# An antibody Fv against a DUF1488 family protein

The target was a DUF1488 family protein from Pigmentiphaga litoralis, and the binder was an antibody Fv with a heavy chain (HC) and a light chain (LC). All structures and outcomes here were computed by modelling the complex, and none was measured.

Target sequence: MTFDVTARPDAEGVSFRMHFPDGPGDARVTALVLKEYFGASGSPDTLLEAYRANFRAIHAVAQQKALRGGQAGVTVETGDLKEWEIKGAAGVD

Starting design: VH: QVQLVESGPGRVKPSQTLSLTCTVSGDSISDGSNNWNWIRQPAGKELEWIGRINYSGKTFYNPSLKSRVTISVDRSKNEFSLTLNSVTAADTAVYFCGRLNEEPFRAYWGQGTLVTVSS VL: AIQMTQSPSTLSASVGDRVTITCRASQDYDLPLAWYQQKPGKAPKLLIYDSSSLQSGVPTRFSGSGSGTEFTLTISSLQPDDFASYYCQQTVLVTTFGRGTKVEIK

Structure prediction before any mutation:
């Protein structure tokens, strides 16, 4: 089983480390993203489980957000997922 | 052992609604982080992902089909379903259901069912 | 947005040939890539996951390699059972398949 061992849940989301173009860095995904997009029920354990099942998608969204904006401390929010859904289809339309 | 079986009508008239059901055995549709997918393939053409639904009911759709597609789950029957509205001949394809999880990556496919859209 | 470019679209080969199929992703999101084999009238069969990990029960003549934006599937010595279509796949919310490579008998 492959999963991100750096991930730490709290009441508001999951914090983790990932690779960015400039090297490793910190990131977060909000509890709302995990609930709305990845089926978490709300407790820290369920947030972590949802993150672990979906971390590659979350990392890709975080990387795209970092590329557009600043560097340190990217937080993946529901708007980023919605934007990815739309722009993920941009090459189709 | 996970098994998926597609069922539904083999023929649908243009402008009508295509409806298919995938019956799941060997796994609970409500378990864990499973992602339940529909994929189609017109004869001699490439695979086209239609969409998926996770165990909590959240759906993700191919943007090119999103306006016409609905995927739903019936937890009591351990099934998930596809509805595609306003079909045309371009929707003629073999339709597959699949459990395609991202982590750990595993893929289980049904055997597929041909749906023909014709008068 | 991820776009997958798979090449070649068709490949003619003989039993015993070394076959190489390529998929290129439009962007490097550090994503794993899956490879599937499909025979006419059948569902796709998973061959390789995580870009290079061999699925249980798949012959060792199949191997996957690559990272970033360029990935390859290699069949070291083509067998009669290997004449089929091959697809690559990545997923970020939306699942994307390559357009496929048909491996035909020469």
């Amino acid at each position: 089983m492959t999963f991100d061992v750096t991930a730490r849940p709290d009441a508001e989301g999951v914090s983790f480390r990932m690779h960015f173009p400039d090297g490793p860095g910190d990131a977060r995904v909000t509890a709302l993203v995990l609930k709305e997009y990845f089926g978490a029920s709300g407790s820290p354990d369920t947030l972590l489980e949802a993150y672990r099942a979906n971390f590659r998608a979350i990392h890709a969204v975080a990387q795209q957000k970092a590329l557009r904006g600043g560097q340190a401390g990217v937080t993946v929010e529901t708007g980023d997922l919605k934007e990815w859904e739309i722009k993920g289809a941009a090459g189709v339309d | 052992q996970v098994q998926l079986v597609e069922s539904g009508p083999g023929r649908v008239k243009p402008s009508q609604t295509l409806s298919l059901t995938c019956t799941v055995s060997g796994d609970s549709i409500s378990d864990g982080s499973n992602n339940w997918n529909w994929i189609r393939q017109p004869a001699g053409k490439e695979l086209e992902w239609i969409g998926r639904i996770n165990y909590s009911g959240k759906t993700f759709y191919n943007p090119s089909l999103k306006s016409r597609v609905t995927i739903s789950v019936d937890r009591s029957k351990n099934e998930f379903s596809l509805t595609l509205n306003s079909v045309t001949a371009a929707d003629t394809a073999v339709y597959f259901c699949g459990r395609l999880n991202e982590e750990p990556f595993r893929a289980y496919w049904g055997q597929g069912t041909l749906v023909t859209v014709s008068s | 947005a991820i776009q997958m470019t798979q090449s070649p679209s068709t490949l003619s080969a003989s039993v015993g040939d070394r076959v190489t199929i390529t998929c290129r992703a439009s962007q490097d999101y550090d994503l794993p890539l899956a490879w599937y084999q499909q025979k006419p009238g059948k569902a796709p069969k998973l061959l390789i996951y995580d870009s290079s990990s061999l699925q249980s029960g798949v012959p060792t003549r199949f191997s996957g390699s690559g990272s970033g934006t360029e990935f390859t599937l290699t069949i070291s010595s083509l067998q009669p059972d290997d004449f089929a279509s091959y697809y690559c796949q990545q997923t970020v919310l939306v699942t994307t398949f390559g357009r496929g490579t048909k491996v035909e008998i020469k």

Numbering runs sequentially along each chain instead of following an antibody scheme. Binder residues carry HC or LC, and residues without a prefix belong to the target.

The starting design lay across a largely helical face. HC Tyr55, Ser56, Lys58 and Phe60, all in CDR-H2, covered target Tyr37 and Gly39. HC Glu103 and LC Asp50 each formed a salt bridge with target Arg56. LC Tyr29, Val92 and Leu93 gathered around target Trp84, while the start of the LC reached Gly88 and Gly91. Each candidate was compared with the parent, the best design up to that point.

## The Arg56 site and the light-chain loops

Candidate 1, HC K58I + HC E103G + LC D50L, lowered predicted affinity. In the parent, HC Lys58 lay against target Tyr37, while HC Glu103 in CDR-H3 and LC Asp50 in CDR-L2 paired with Arg56. The candidate could not be docked with confidence, so its contacts were unknown. Removing both acids from around a positive side chain was a plausible cause, though the edits were not separated. The parent stayed.

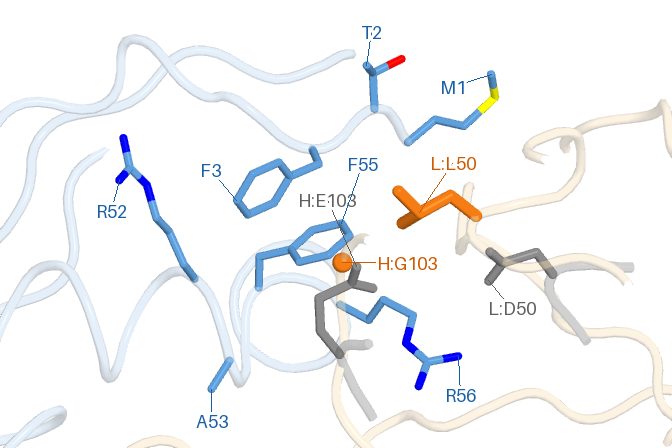
HC E103G and LC D50L near target Ala53, Phe55 and Arg56, with old side chains in gray, new ones in orange and target residues in blue. Here and below, any dashes link polar atoms that lie close in one sampled model; the text counts only contacts that most of the models share.

With candidate 2, LC D30Y + LC P32V + LC Y49G, predicted binding was stronger. In CDR-L1, LC Asp30 had made no consistent contact, whereas the tyrosine reached target Met1, Met18, His59, Ala60 and Gln63. LC Val32 only grazed Arg56, where the proline had rested, and framework position LC 49 had no stable contact before or after. The pose shifted, bringing LC Tyr29 onto Gln64 and taking LC Ala1 off Gly88. The added surface covered at LC 30 may have helped, but the gain belonged to the three edits together. This became the parent.

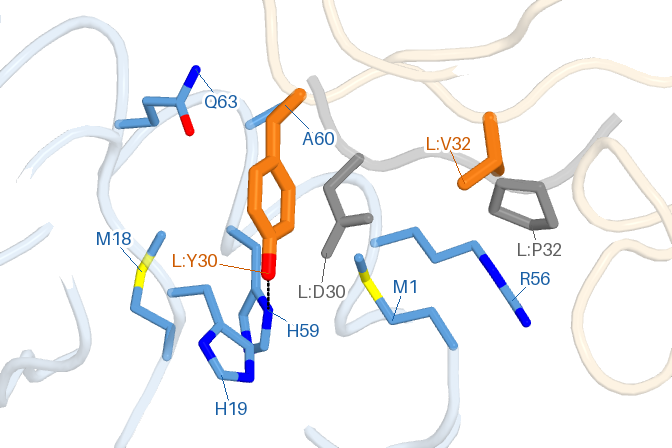
LC D30Y and LC P32V beside target Met1, Met18, Arg56, His59, Ala60 and Gln63.

Predicted affinity fell for candidate 3, LC Y29W + LC V32T + LC L93I. LC Trp29 kept the tyrosine's contacts with target Gln64 and Trp84 and added Ala89, and LC Thr32 sat closer against Arg56. In CDR-L3, LC Ile93 held Leu81 and Trp84 but exchanged Phe38 for Glu85. Branching nearer the backbone may have suited this hydrophobic patch less well than leucine's shape did. None of these edits was kept.

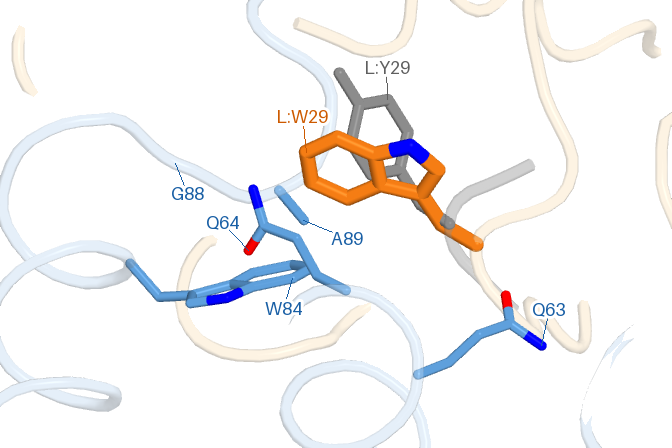
LC Y29W with target Gln64, Trp84 and Ala89.

Candidate 4, LC Y30R, left predicted binding about the same. The arginine covered most of the tyrosine's site, without target Met1, and hydrogen-bonded to Gln63 and the backbone of His19. Its long chain apparently substituted for the ring, but the extra hydrogen bonds brought no net benefit. LC Tyr30 remained.

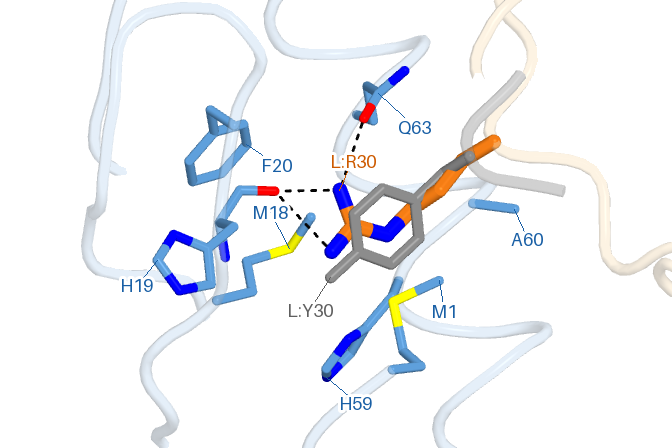
LC Y30R among target Met18, His19, His59, Ala60 and Gln63.

For candidate 5, LC Y29S + LC Y30S + LC V92T, predicted binding was much weaker. The two tyrosines had spanned a surface including target Gln63, Gln64 and Trp84, and LC Val92 had sat against Ala57, Ala60 and Trp84. No reliable pose emerged. Replacing all three with small polar residues probably removed too much packing at once, and the candidate was dropped.

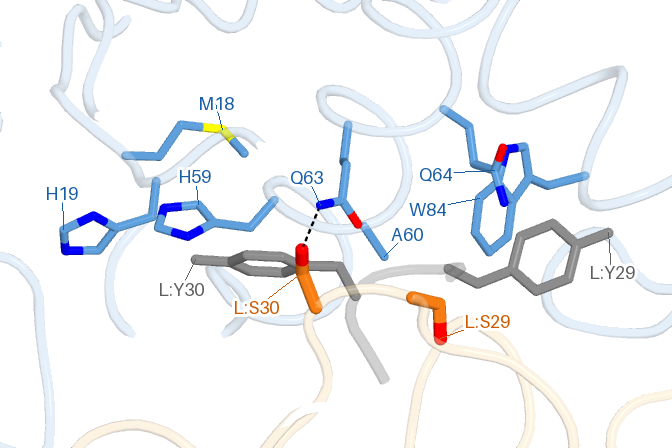
LC Y29S and LC Y30S near target His59, Ala60, Gln63, Gln64 and Trp84.

## The Glu49–Arg56 stretch and the interface rim

Candidate 6, HC G32S + HC N35H + HC E102G, raised predicted affinity. Neither CDR-H1 position had held a steady contact. Now HC Ser32 hydrogen-bonded to target Glu49, and HC His35 to the backbone of Ala53. HC Gly102 preserved the glutamate's hydrogen bond to Arg56, which came from the backbone and needed no side chain. Nearby, HC Tyr55 gained Glu49 and Ala53 and HC Lys58 bonded to the Glu36 backbone, although HC Phe60 left Tyr37. New polar anchors along this helical surface were a reasonable explanation. All three edits passed into the new parent.

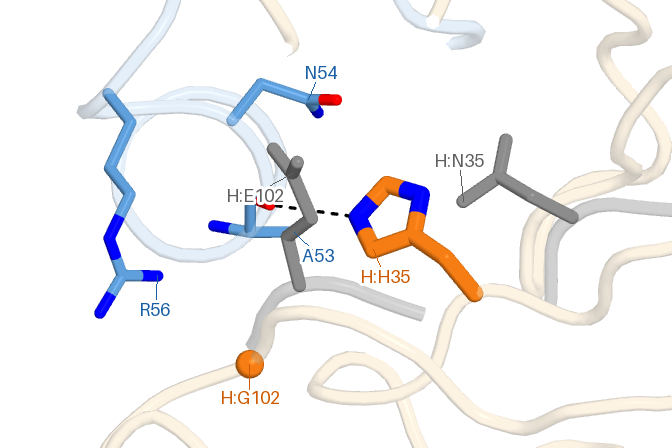
HC N35H and HC E102G alongside target Ala53, Asn54 and Arg56.

Predicted affinity rose with candidate 7, LC D28P. The aspartate in CDR-L1 had only brushed target Gln64, and the proline only brushed Leu67, so direct contacts did not explain the gain. Proline restricts the backbone and may have steadied the loop, and the edit also removed a charge. This candidate became the parent.

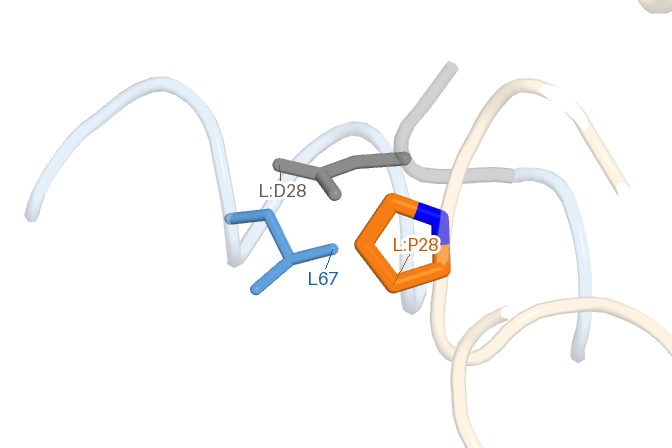
LC D28P near target Leu67, with the old binder laid onto the new pose.

Candidate 8, HC S56A + HC E103I + LC P28D, gave weaker predicted binding. In this parent, HC Glu103 lay on target Thr2 and Phe3, hydrogen-bonded to Thr2 and paired with Arg56. Isoleucine packed against Phe3 and Phe55 but could make neither polar interaction. HC Ala56 stayed on Gly39, and LC Asp28 just grazed Leu67. Both the missing carboxylate and the reversal of the proline edit could have contributed. The parent was retained.

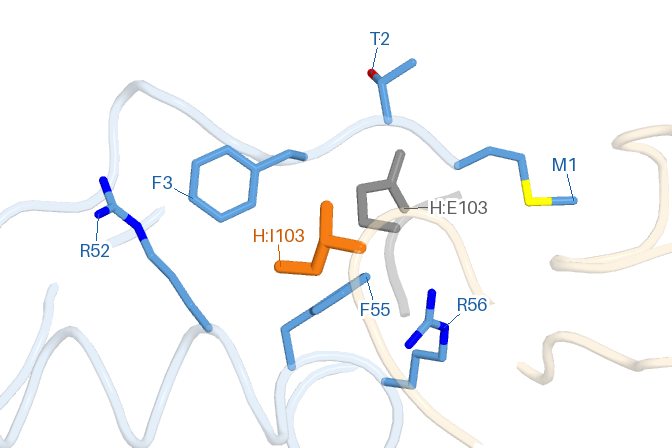
HC E103I with target Thr2, Phe3, Phe55 and Arg56.

Little changed in predicted affinity with candidate 9, HC Y55F + HC S56G + LC Y30F. HC Phe55 kept target Glu49 and added Gly39 and Ala50, while HC Gly56 drew back from Gly39. LC Tyr30, which in this parent bonded to Gln63 through its backbone, gave way to a ring lying against Pro21 and Gln63. HC Glu103 lost its bond to Thr2. Neither tyrosine hydroxyl seemed essential, though gains and losses may have cancelled. The edits were not adopted.

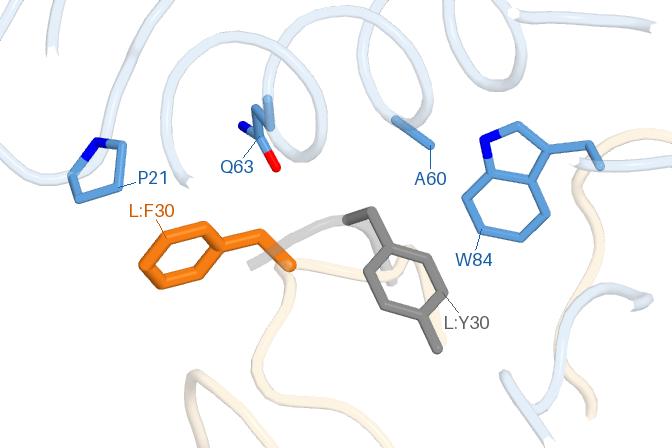
LC Y30F beside target Pro21, Ala60 and Gln63.

Candidate 10, LC P28N + LC D50S + LC V94T, cut predicted affinity sharply. LC Ser50 still hydrogen-bonded to target Arg56 but lacked the aspartate's complementary charge. HC Gly102 also lost its bond to Arg56, and HC Glu103 came away from Thr2. LC Asn28 made only glancing contacts, and LC 94 had no steady partner in either form. A loosened Arg56 site, the loss of the proline, or both could have accounted for the drop. The candidate was set aside.

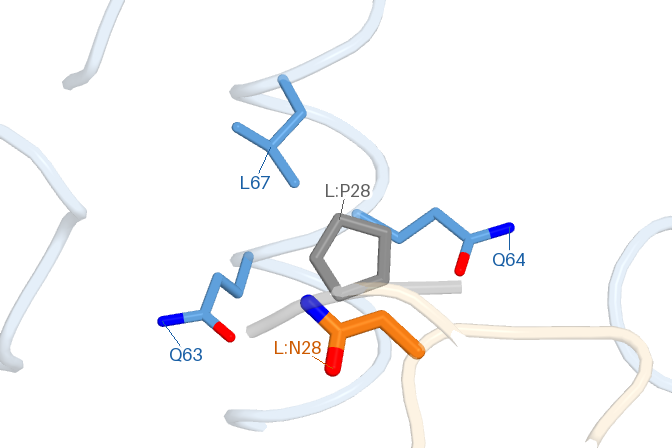
LC P28N near target Gln63, Gln64 and Leu67.

Predicted binding weakened greatly in candidate 11, HC N54D + HC S56H + LC L93W. LC Leu93 had bridged target Tyr37 and Phe38 on one side and Leu81, Trp84 and Glu85 on the other. Tryptophan lost Trp84 and Glu85, suggesting that its rigid bulk fitted poorly between these helices. HC 54 stayed marginal, moving from target Phe38 to Asn54, and HC His56 remained on Gly39, but neither edit could be ruled out as a cause. The parent stood.

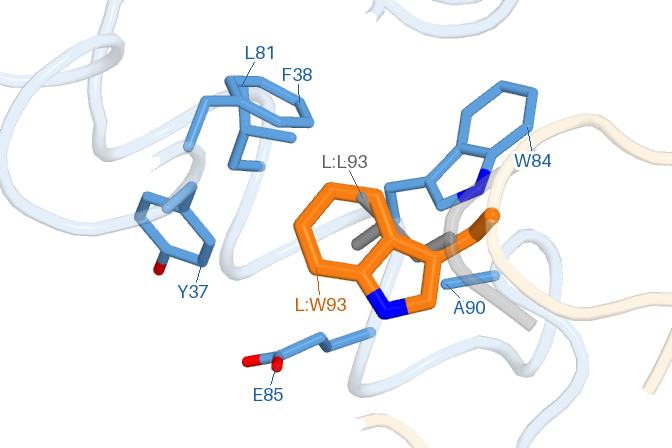
LC L93W among target Tyr37, Phe38, Leu81, Trp84 and Glu85.

## The heavy-chain loops and the Trp84 face

Candidate 12, HC S32N, produced a large fall in predicted affinity. Serine had sat against target Glu49, whereas asparagine found no stable partner, and LC Leu93 lost Tyr37 elsewhere. Both side chains are polar, so the size and geometry of serine probably mattered more than polarity alone. HC Ser32 was kept.

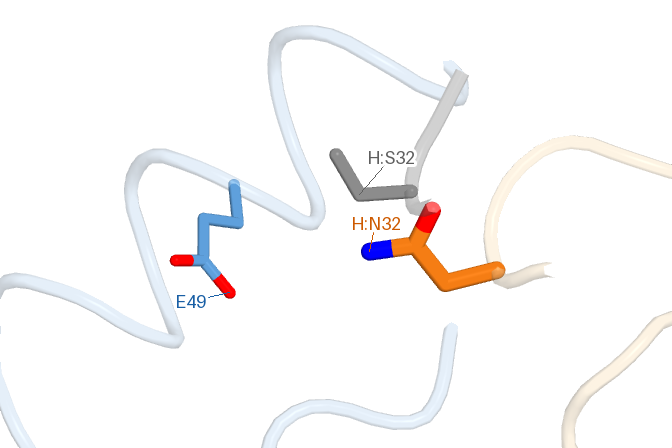
HC S32N next to target Glu49.

Candidate 13, HC S32N + HC S56G + HC E103D, also had far weaker predicted binding. HC Asn32 only skimmed target Glu49 and Ala53, and HC Gly56 loosened from Gly39. HC Asp103 kept the negative charge but, being one carbon shorter, made neither the Arg56 salt bridge nor the Thr2 hydrogen bond. Since HC S32N was very costly alone, the share due to HC E103D was uncertain. Nothing was carried forward.

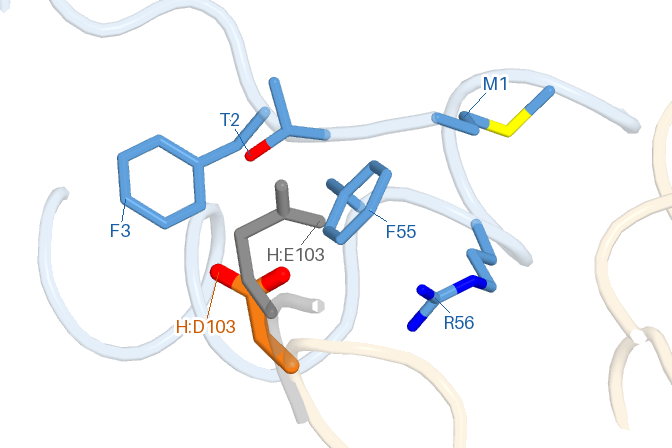
HC E103D near target Met1, Thr2, Phe3 and Arg56.

Candidate 14, HC S56A, made no clear difference to predicted affinity. Alanine rested on target Gly39 as serine had, so the hydroxyl appeared dispensable. This also made the edit an unlikely source of the loss in candidate 8. The parent was unchanged.

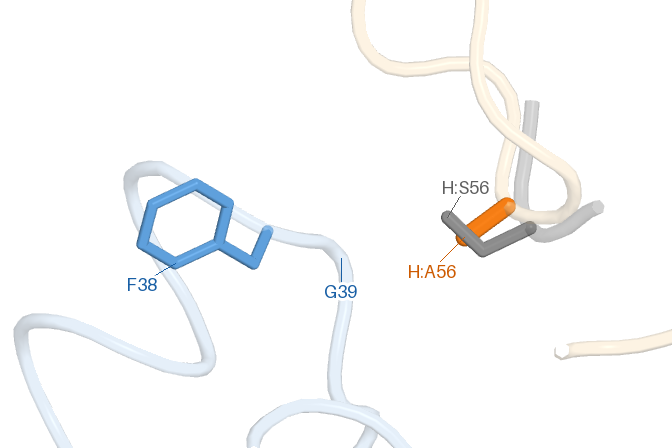
HC S56A beside target Phe38 and Gly39.

With candidate 15, LC V92T, predicted affinity declined. Threonine kept target Ala60 and Trp84 but lost Ala57, and neighbouring LC Leu93 lost Tyr37. The two side chains are nearly the same shape, so the likely cost was placing a hydroxyl where a methyl group had faced nonpolar surface. Valine stayed.

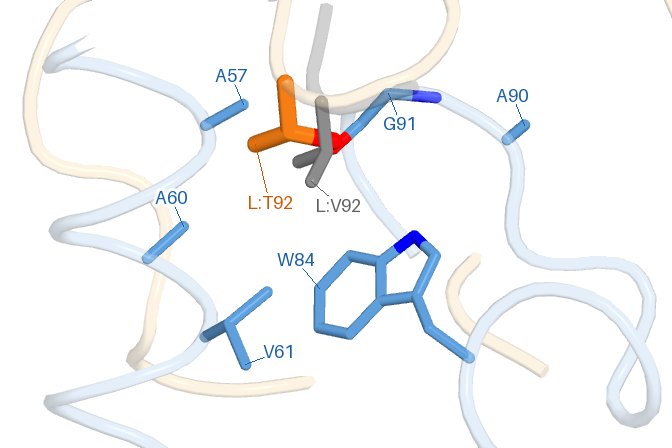
LC V92T with target Ala57, Ala60 and Trp84.

Predicted binding was weaker for candidate 16, HC F105W + LC Y29D + LC Y30W. HC Trp105 lay against target Arg56 as the phenylalanine had. LC Asp29 replaced the tyrosine's faint contacts with a hydrogen bond to Gln64 and packing on Gln64 and Trp84. LC Trp30 touched Gln63 without the earlier backbone bond, and LC Val32 lost Met1. These mixed changes did not single out a cause, and the edits were discarded.

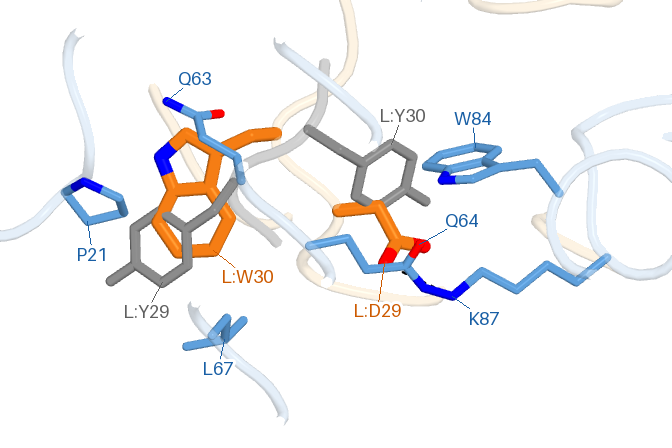
LC Y29D and LC Y30W near target Gln63, Gln64 and Trp84, with the old binder laid onto the new pose.

Candidate 17, HC F60Y, held predicted affinity roughly level. The ring moved from target Phe38 to Tyr37, and the tyrosine hydrogen-bonded to the Tyr37 backbone. One contact seemed to have been traded for another of similar worth, and HC Phe60 was retained.

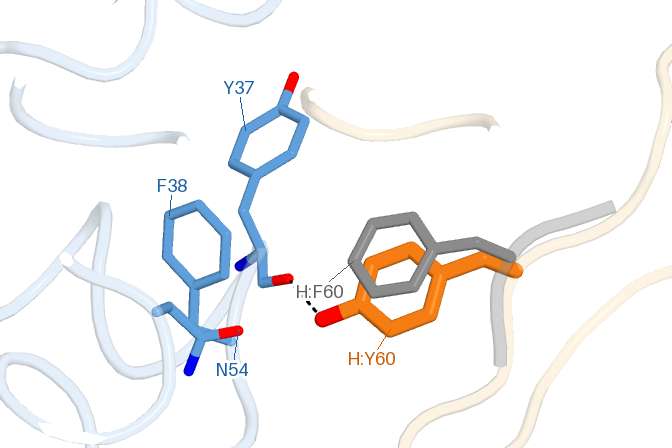
HC F60Y beside target Tyr37 and Phe38.

## The whole interface

The best design was candidate 7, carrying HC G32S + HC N35H + HC E102G and LC D28P + LC D30Y + LC P32V + LC Y49G. Its predicted binding was far stronger than that of the starting design, and its modelled interface was of moderate confidence.

Final design: VH: QVQLVESGPGRVKPSQTLSLTCTVSGDSISDSSNHWNWIRQPAGKELEWIGRINYSGKTFYNPSLKSRVTISVDRSKNEFSLTLNSVTAADTAVYFCGRLNGEPFRAYWGQGTLVTVSS VL: AIQMTQSPSTLSASVGDRVTITCRASQPYYLVLAWYQQKPGKAPKLLIGDSSSLQSGVPTRFSGSGSGTEFTLTISSLQPDDFASYYCQQTVLVTTFGRGTKVEIK

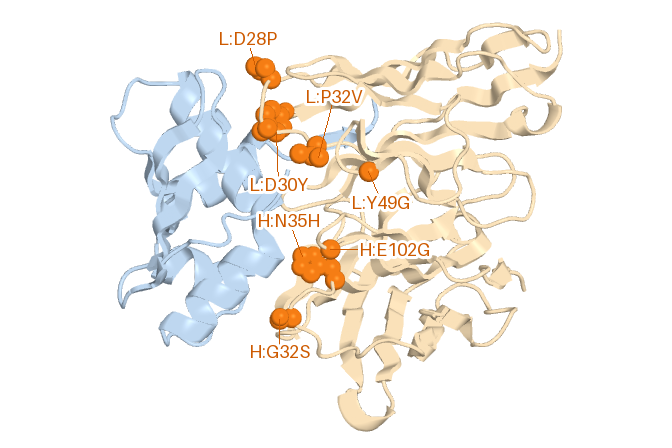
The whole final complex, with the target in pale blue, the binder in pale orange and side chains that differ from the start as orange spheres.

The predictions favored acidic partners for target Arg56: aspartate at LC 50 and glutamate at HC 103, long enough to reach Thr2 as well. Every candidate that replaced either fared worse, although always with other edits present. HC Gly102 and HC Phe105 completed that site.

Around target Trp84, the predictions favored medium-sized aliphatic side chains, with valine at LC 92 facing Ala57 and Ala60 and leucine at LC 93 reaching Tyr37, Phe38 and Leu81. Single edits also supported serine at HC 32 against Glu49 and proline at LC 28. HC His35, bonded to the Ala53 backbone, arrived as part of a favorable group.

There was more latitude at LC 30, where arginine or phenylalanine could stand in for tyrosine, and in CDR-H2, which tolerated a small residue at HC 56 and either phenylalanine or tyrosine at HC 55 and HC 60. The clearest things to avoid were asparagine at HC 32 and polar threonine at LC 92. On evidence from combined edits only, the predictions also disfavored isoleucine or tryptophan at LC 93, shrinking both CDR-L1 tyrosines, and stripping charge from around Arg56.